Q: The target is the Cupin 2 conserved barrel domain-containing protein from Dietzia timorensis, and the binder is a nanobody. Every structure and binding effect discussed here is computed; nothing has been measured.
Target sequence: MEQNASSDNEGAAEWALIDSLGSAHPGGSTSKGVPEVKLLDVREGVRIIRIAFRAGDVMASHKAPGPIVILGQTGEVDVRIGNEGDPEAGDVTLRPGSALHIDSGKVHSLFANGPATVTLLLLTGT
Starting nanobody, numbered straight along its chain: QVQLVESGGGLVQVGGSLRLSCVVSGSTFRDTKVGWYRQAPGKRREMVADILFDWLINYAGSVKGRFTISRDNAKKTSYLQMNNVKPEDTGVYYCRLQFRGDYWGQGTQVTVSS
Is the Thr32Asn variant worth pursuing for binding?

A: Yes, it is predicted to bind better, so Asn32 is carried forward. Residue 32 sits in CDR1, where the threonine only grazes the target's Leu39, and the asparagine makes no lasting contact at all. The differences lie elsewhere. The binder's Met47 gains contact with the target's Ser31, and Leu56 exchanges His62 for Ile49, while Trp55 loses a hydrogen bond to the backbone of Lys63. That is a mixed set of gains and losses, and it doesn't clearly explain the improvement.

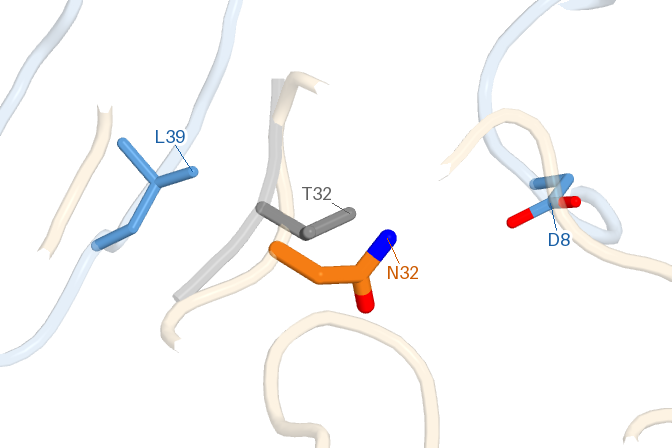
Close-up of Thr32Asn with the target's Asp8 and Leu39, the old side chain in gray, the new one in orange and the target's residues in blue. Only one of the repeated predictions is pictured each time, with dashes for its possible hydrogen bonds; the description keeps to bonds found in a majority of the models.

Q: With Asn32 now in the parent sequence, is the nanobody a worse binder after Tyr59Val + Phe99Val than the parent sequence is?

A: Yes, it is predicted to bind far worse, and the parent sequence stands. Tyr59, at the end of CDR2, has only a slight touch on the target's Val34, and valine loses it. Phe99, in CDR3, lies against Leu39 and Val42 on the target, and valine there keeps neither contact. The whole binding pose also shifts, and Leu52 loses its hold on Leu39. Valine's smaller side chain may be too short to cover the greasy patch that Phe99 covers, but with two substitutions made together, the damage can't be assigned to either one.

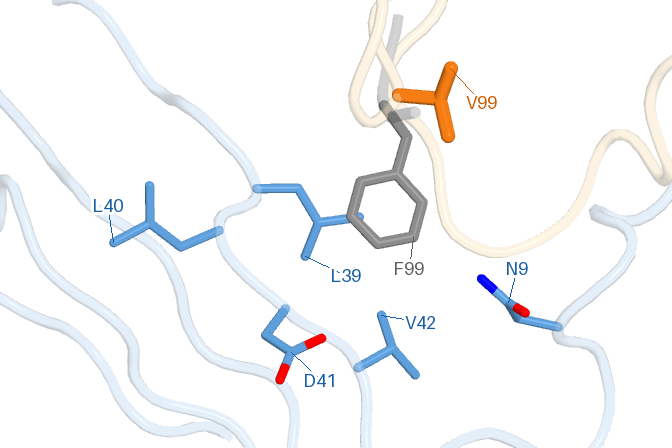
Close-up of Phe99Val with the target's Asn9, Leu39, Leu40, Asp41 and Val42.

Q: Suppose Tyr59Gly alone were introduced into the parent sequence. What would happen to its binding?

A: It would probably weaken greatly, so the substitution is dropped. The contacts don't show why: the tyrosine and the glycine both have the same marginal touch on the target's Val34. One possibility is that the tyrosine's bulk matters within the nanobody itself, helping to hold CDR2 in shape, but that is an inference the contacts can't confirm.

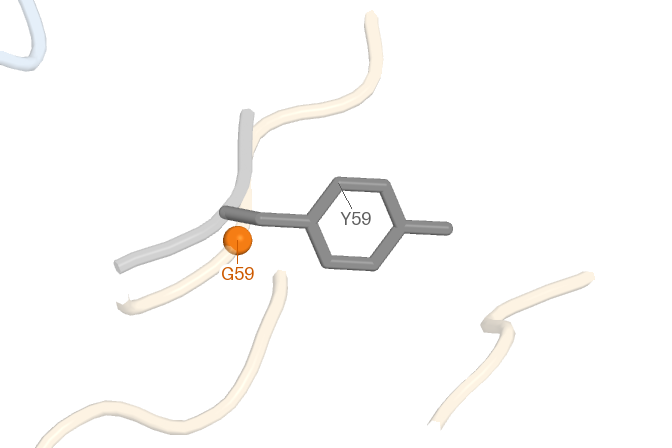
Close-up of Tyr59Gly, with no target residue close enough to be drawn.

Q: Is the binding of the nanobody to the target lower or higher after Arg30Ser?

A: Neither; the prediction is essentially the same, and the parent sequence is kept. Position 30 is in CDR1 and has no lasting contact with the target, whether it holds arginine or serine. Removing a positive charge that has no partner on the target would be expected to matter little.

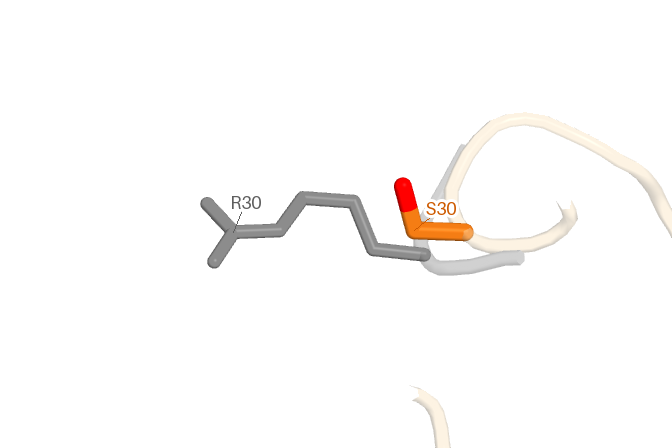
Close-up of Arg30Ser, with no target residue close enough to be drawn.

Q: Is the Asp31Ser + Arg100Gly variant worth pursuing for binding?

A: No, it is predicted to bind far worse, and neither substitution is kept. In the parent sequence, Asp31 in CDR1 rests against the target's Val42, and Arg100 in CDR3 forms a salt bridge with the target's Asp41. For the variant, the modelling gives no trustworthy bound arrangement, so there are no new contacts to compare. Both substitutions remove a charge, which may be part of the problem, but the pair doesn't show which loss matters more.

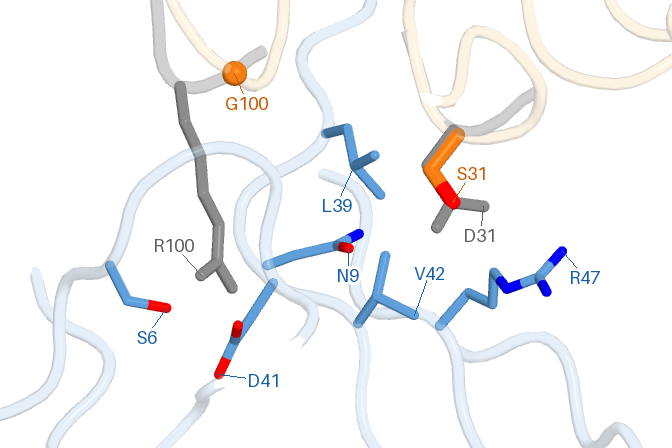
Close-up of Arg100Gly and Asp31Ser, laid onto the earlier design's pose, with the target's Ser6, Asn9, Leu39, Asp41, Val42 and Arg47.

Q: Is the nanobody a worse binder after Thr28Ile + Leu52Glu than the parent sequence is?

A: Yes, by a wide margin in the predictions, and the parent sequence stays. Thr28, near CDR1, uses its own backbone to hydrogen-bond with the target's Asp8. Leu52, in CDR2, is set against two greasy target residues, Leu39 and Ile49. The variant yields no dependable pose. Glutamate puts a negative charge where leucine met a hydrophobic surface, a likely source of trouble, though the share due to Thr28Ile is unknown.

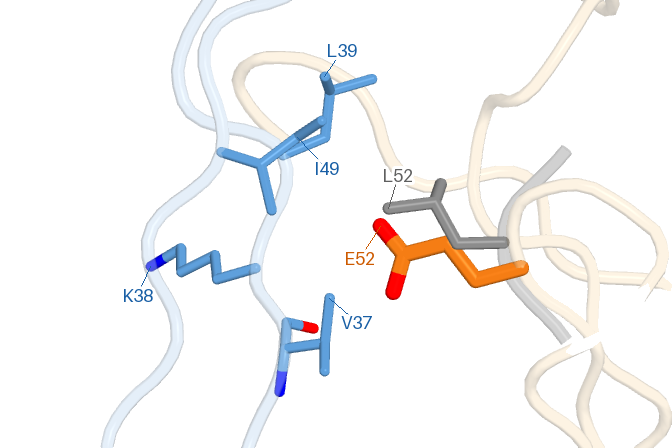
Close-up of Leu52Glu with the target's Val37, Lys38, Leu39 and Ile49.

Q: Suppose Arg100Ser were introduced into the parent sequence. What would happen to its binding?

A: It would likely become much weaker, so Arg100 stays. The arginine's salt bridge with the target's Asp41 disappears, and the serine finds no lasting contact to replace it. Serine gives up the positive charge and most of the side chain's length at once, and that combined loss is a plausible cause.

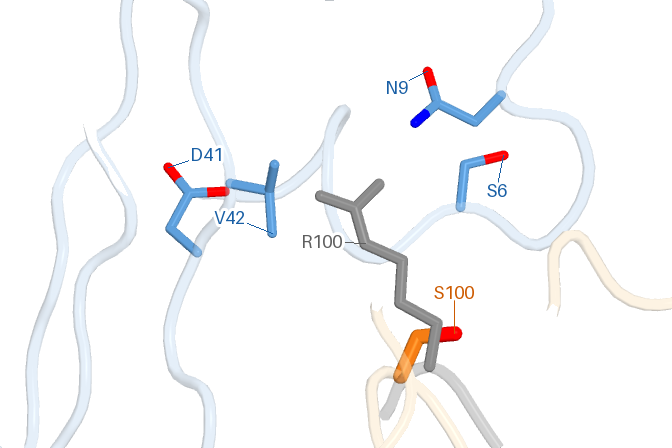
Close-up of Arg100Ser with the target's Ser6, Asn9, Asp41 and Val42.

Q: Is the binding of the nanobody to the target lower or higher after Trp55Leu?

A: Much lower, according to the predictions, and the tryptophan is retained. Trp55, in CDR2, touches His62, Ala64, Pro65, Leu120 and Leu122, the widest set of target contacts made by any residue in this nanobody. With leucine, no reliable pose emerges. Leucine is hydrophobic too, so greasiness alone seems not to be enough; the breadth of a flat aromatic ring may be what is missing.

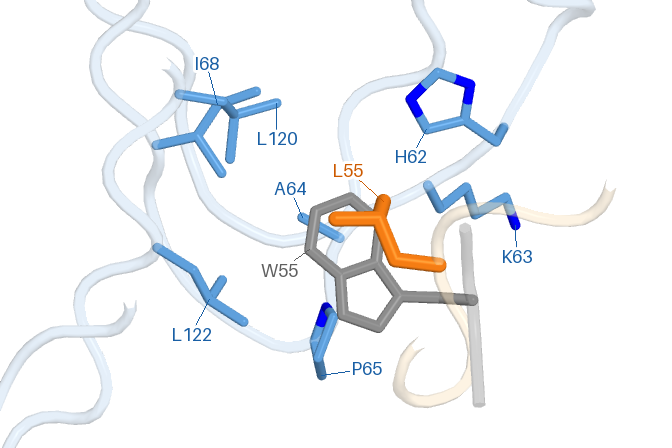
Close-up of Trp55Leu with the target's His62, Lys63, Ala64, Pro65, Ile68, Leu120 and Leu122.

Q: Is the Phe99Met variant worth pursuing for binding?

A: No, it is predicted to bind far worse, and the parent sequence is unchanged. Phe99 covers the target's Leu39 and Val42 from CDR3. The methionine variant has no bound arrangement clear enough to trust, so its contacts can't be read. Methionine is hydrophobic but flexible and not aromatic, which may make it a poorer cover for this patch.

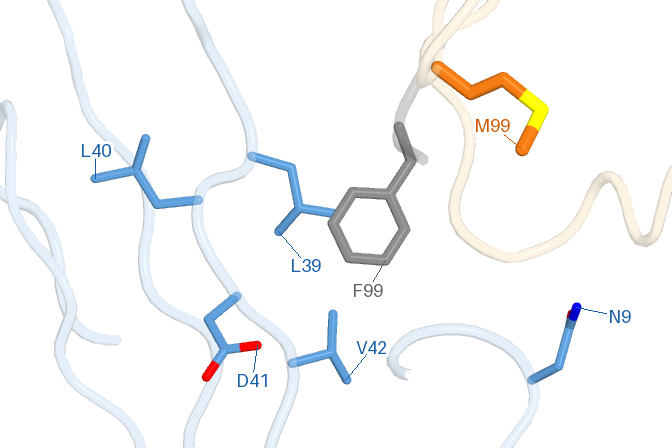
Close-up of Phe99Met with the target's Asn9, Leu39, Leu40, Asp41 and Val42.

Q: Is the nanobody a worse binder after Asn58Gln than the parent sequence is?

A: No, it is predicted to bind better, and Gln58 joins Asn32 in the parent sequence. Asn58, in CDR2, sits against the target's Val34 and Met59. The glutamine keeps Val34, gives up Met59, and reaches Pro35, where its side chain also hydrogen-bonds to the backbone. Trp55 loses its contact with Leu120 in the process. The longer side chain, still polar, probably helps by reaching that backbone.

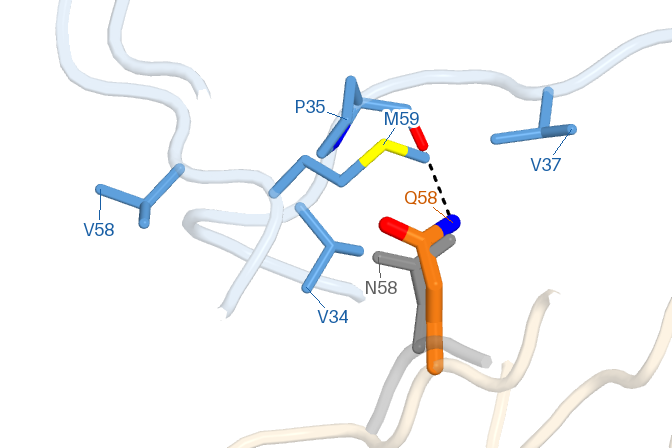
Close-up of Asn58Gln with the target's Val34, Pro35, Val37, Val58 and Met59.

Q: Suppose Arg100Gln were introduced into this new parent sequence. What would happen to its binding?

A: Probably little change at all, so the parent sequence keeps its arginine. The salt bridge with the target's Asp41 is lost, and the glutamine makes no lasting contact of its own, yet the predicted binding holds level. Serine at this position did far worse, although in the earlier parent sequence. Glutamine is neutral like serine but much longer and still polar, which may be why it is tolerated.

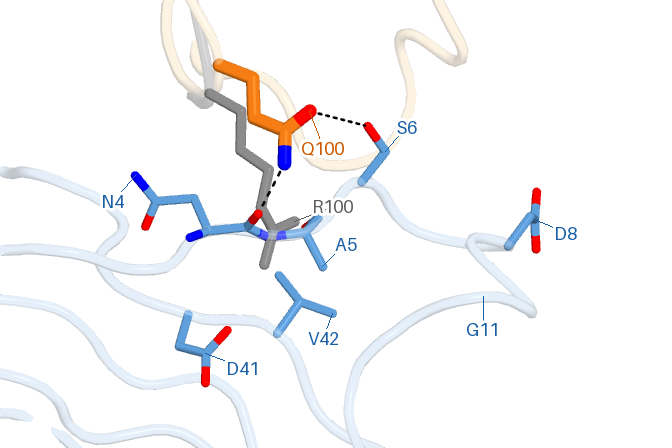
Close-up of Arg100Gln with the target's Asn4, Ala5, Ser6, Asp8, Gly11, Asp41 and Val42.

Q: Is the binding of the nanobody to the target lower or higher after Phe53Tyr + Arg100Lys?

A: Higher, in the predictions, and both substitutions are carried forward. Phe53, in CDR2, lies against the target's Leu39 and Arg47. The tyrosine releases Leu39, stays against Arg47 and adds a hydrogen bond to it. In CDR3, lysine has only a slight touch on Asp41 in place of arginine's salt bridge. Around them, Asp31 gains a salt bridge with Arg47, and Trp55 gains Ile49 and Ile68. Tyrosine's added polarity suits a charged neighbour such as Arg47, but the two substitutions arrived together, so neither can claim the gain.

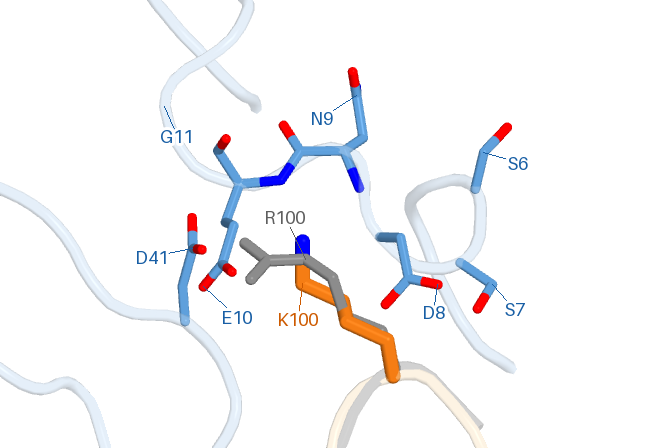
Close-up of Arg100Lys with the target's Ser6, Ser7, Asp8, Asn9, Glu10, Gly11 and Asp41.

Q: Is the Leu52Pro + Tyr53Asn variant worth pursuing for binding?

A: No, it is predicted to bind far worse, and the parent sequence stands. Leu52 covers the target's Leu39 and Ile49, while Tyr53 holds Arg47 by contact and hydrogen bond. No pose for the variant can be relied on. Proline restricts the backbone and could disturb the CDR2 loop, but asparagine also removes an aromatic ring next door, so the blame can't be divided.

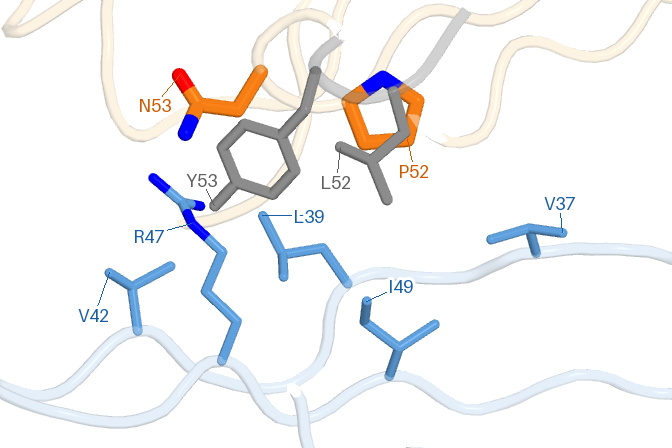
Close-up of Tyr53Asn and Leu52Pro with the target's Val37, Leu39, Val42, Arg47 and Ile49.

Q: Is the nanobody a worse binder after Trp55Phe than the parent sequence is?

A: No, it is predicted to bind about the same, so the parent sequence keeps its tryptophan. The phenylalanine still meets His62, Ala64, Pro65 and Leu122 on the target and adds Lys63, while Ile49, Ile68 and Leu120 drop away. The binder's Tyr53 picks up Ile49. A smaller ring appears able to do most of the same work, which suggests that aromatic character counts here.

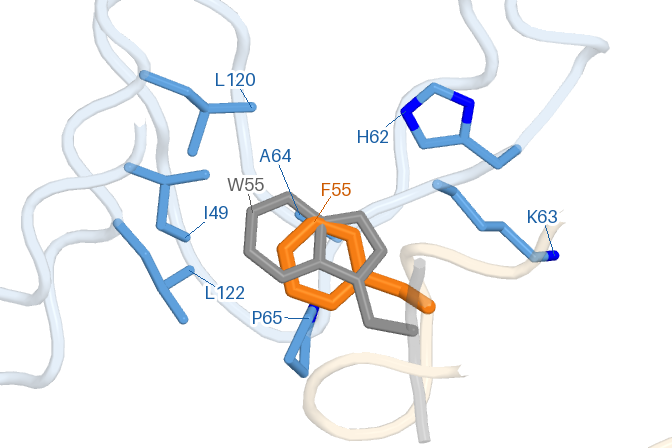
Close-up of Trp55Phe with the target's Ile49, His62, Lys63, Ala64, Pro65, Leu120 and Leu122.

Q: Suppose Trp55Gln were introduced into the parent sequence. What would happen to its binding?

A: It would probably weaken severely, and the substitution is not kept. Of tryptophan's seven target contacts, glutamine retains only Pro65. Tyr53 gains Leu122, but Leu56 loses Ile49. A polar, non-aromatic side chain is a likely mismatch for a pocket lined largely by hydrophobic residues.

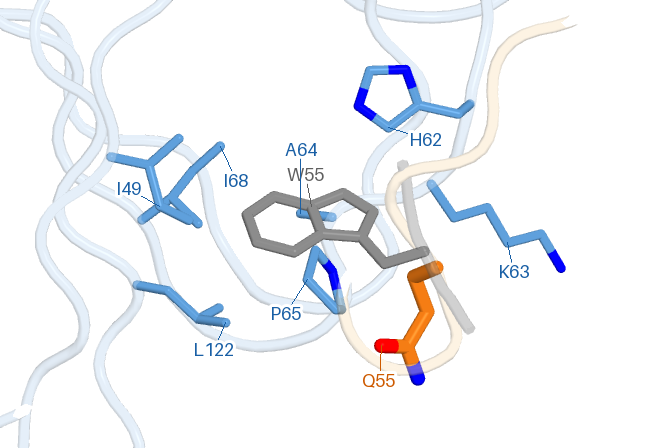
Close-up of Trp55Gln with the target's Ile49, His62, Lys63, Ala64, Pro65, Ile68 and Leu122.

Q: Is the binding of the nanobody to the target lower or higher after Gly101Gln?

A: Neither; the predictions put it level with the parent sequence, which is kept. Position 101 is in CDR3, next to residue 100, and neither glycine nor glutamine there makes a lasting contact with the target. The added side chain seems simply to find nothing to hold.

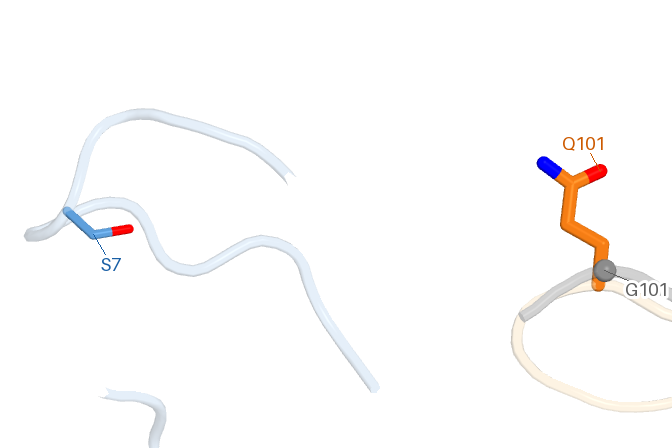
Close-up of Gly101Gln with the target's Ser7.

Q: Is the Phe99Met variant worth pursuing for binding in the current parent sequence, which now has Gln58, Tyr53 and Lys100?

A: No, it is predicted to bind worse, and Phe99 stays. This time the pose is readable, and methionine touches the same target residues as phenylalanine: Leu39, Asp41 and Val42. What changes is Trp55, which loses Ile49 and Ile68. The loss of an aromatic ring at 99 may again be the cause, though the contacts at that position don't show it directly.

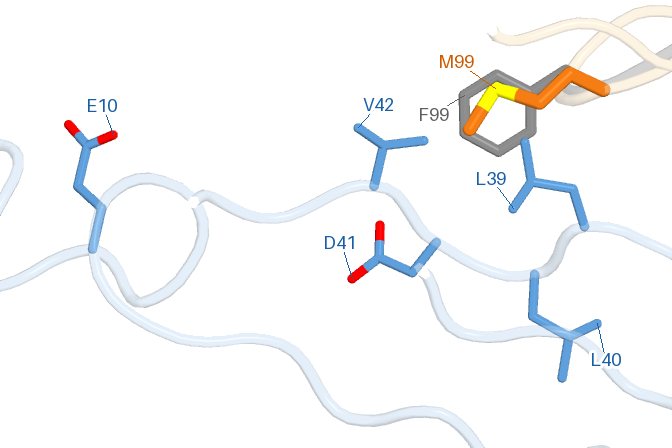
Close-up of Phe99Met with the target's Glu10, Leu39, Leu40, Asp41 and Val42.

Q: Is the nanobody a worse binder after Leu56Phe than the parent sequence is?

A: Yes, it is predicted to bind worse, and the leucine is retained. Leu56, in CDR2, touches Ile49, Met59 and His62 on the target. Phenylalanine keeps the first two, loses His62, and adds Val37, Ile51 and Leu120. More contacts come with weaker predicted binding, so the contact list doesn't explain the result; the larger ring may simply fit less comfortably.

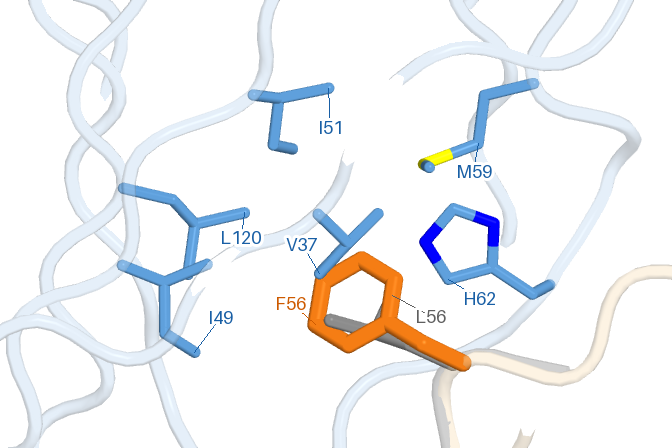
Close-up of Leu56Phe with the target's Val37, Ile49, Ile51, Met59, His62 and Leu120.

Q: Which design stands as the best overall?

A: It is the parent sequence that carries Thr32Asn, Phe53Tyr, Asn58Gln and Arg100Lys, predicted to bind far better than the starting nanobody.
Final sequence: QVQLVESGGGLVQVGGSLRLSCVVSGSTFRDNKVGWYRQAPGKRREMVADILYDWLIQYAGSVKGRFTISRDNAKKTSYLQMNNVKPEDTGVYYCRLQFKGDYWGQGTQVTVSS

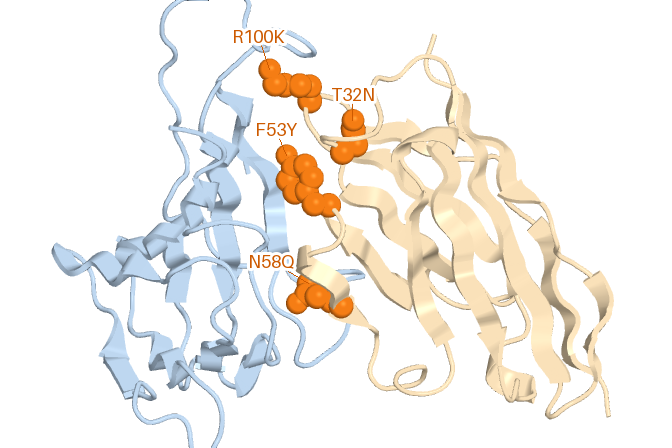
The whole final complex, with the target in pale blue, the nanobody in pale orange and the side chains that differ from the start as orange spheres.

Q: What does this target want from a binder?

A: The predictions favor a mostly hydrophobic CDR2 surface with polar contacts around it. Position 55 matters most clearly: it needs an aromatic side chain to fill the pocket around His62, Ala64, Pro65 and Leu122. Tryptophan and phenylalanine come out level, while leucine and glutamine are far worse. Position 99 favors phenylalanine against Leu39 and Val42; methionine loses ground in both settings, and valine failed alongside another substitution. Leucine suits position 56 better than phenylalanine does. Leucine also looks right at 52, facing Leu39 and Ile49, though glutamate and proline were tried there only in pairs.

Among the polar positions, 58 favors glutamine, whose side chain reaches the backbone of Pro35. Tyrosine at 53 and aspartate at 31 both engage Arg47, which makes them sensible to keep, although neither was tested alone. At 100, a long polar or positively charged side chain is the safer choice: glutamine matches arginine, lysine appears in the best design, and serine is far worse.

The things to avoid are short side chains at 100, non-aromatic ones at 55 and 99, and glycine at 59, where the harm is large but unexplained. Positions 30 and 101 tolerated the changes tried, so they offer room to vary but little sign of added binding.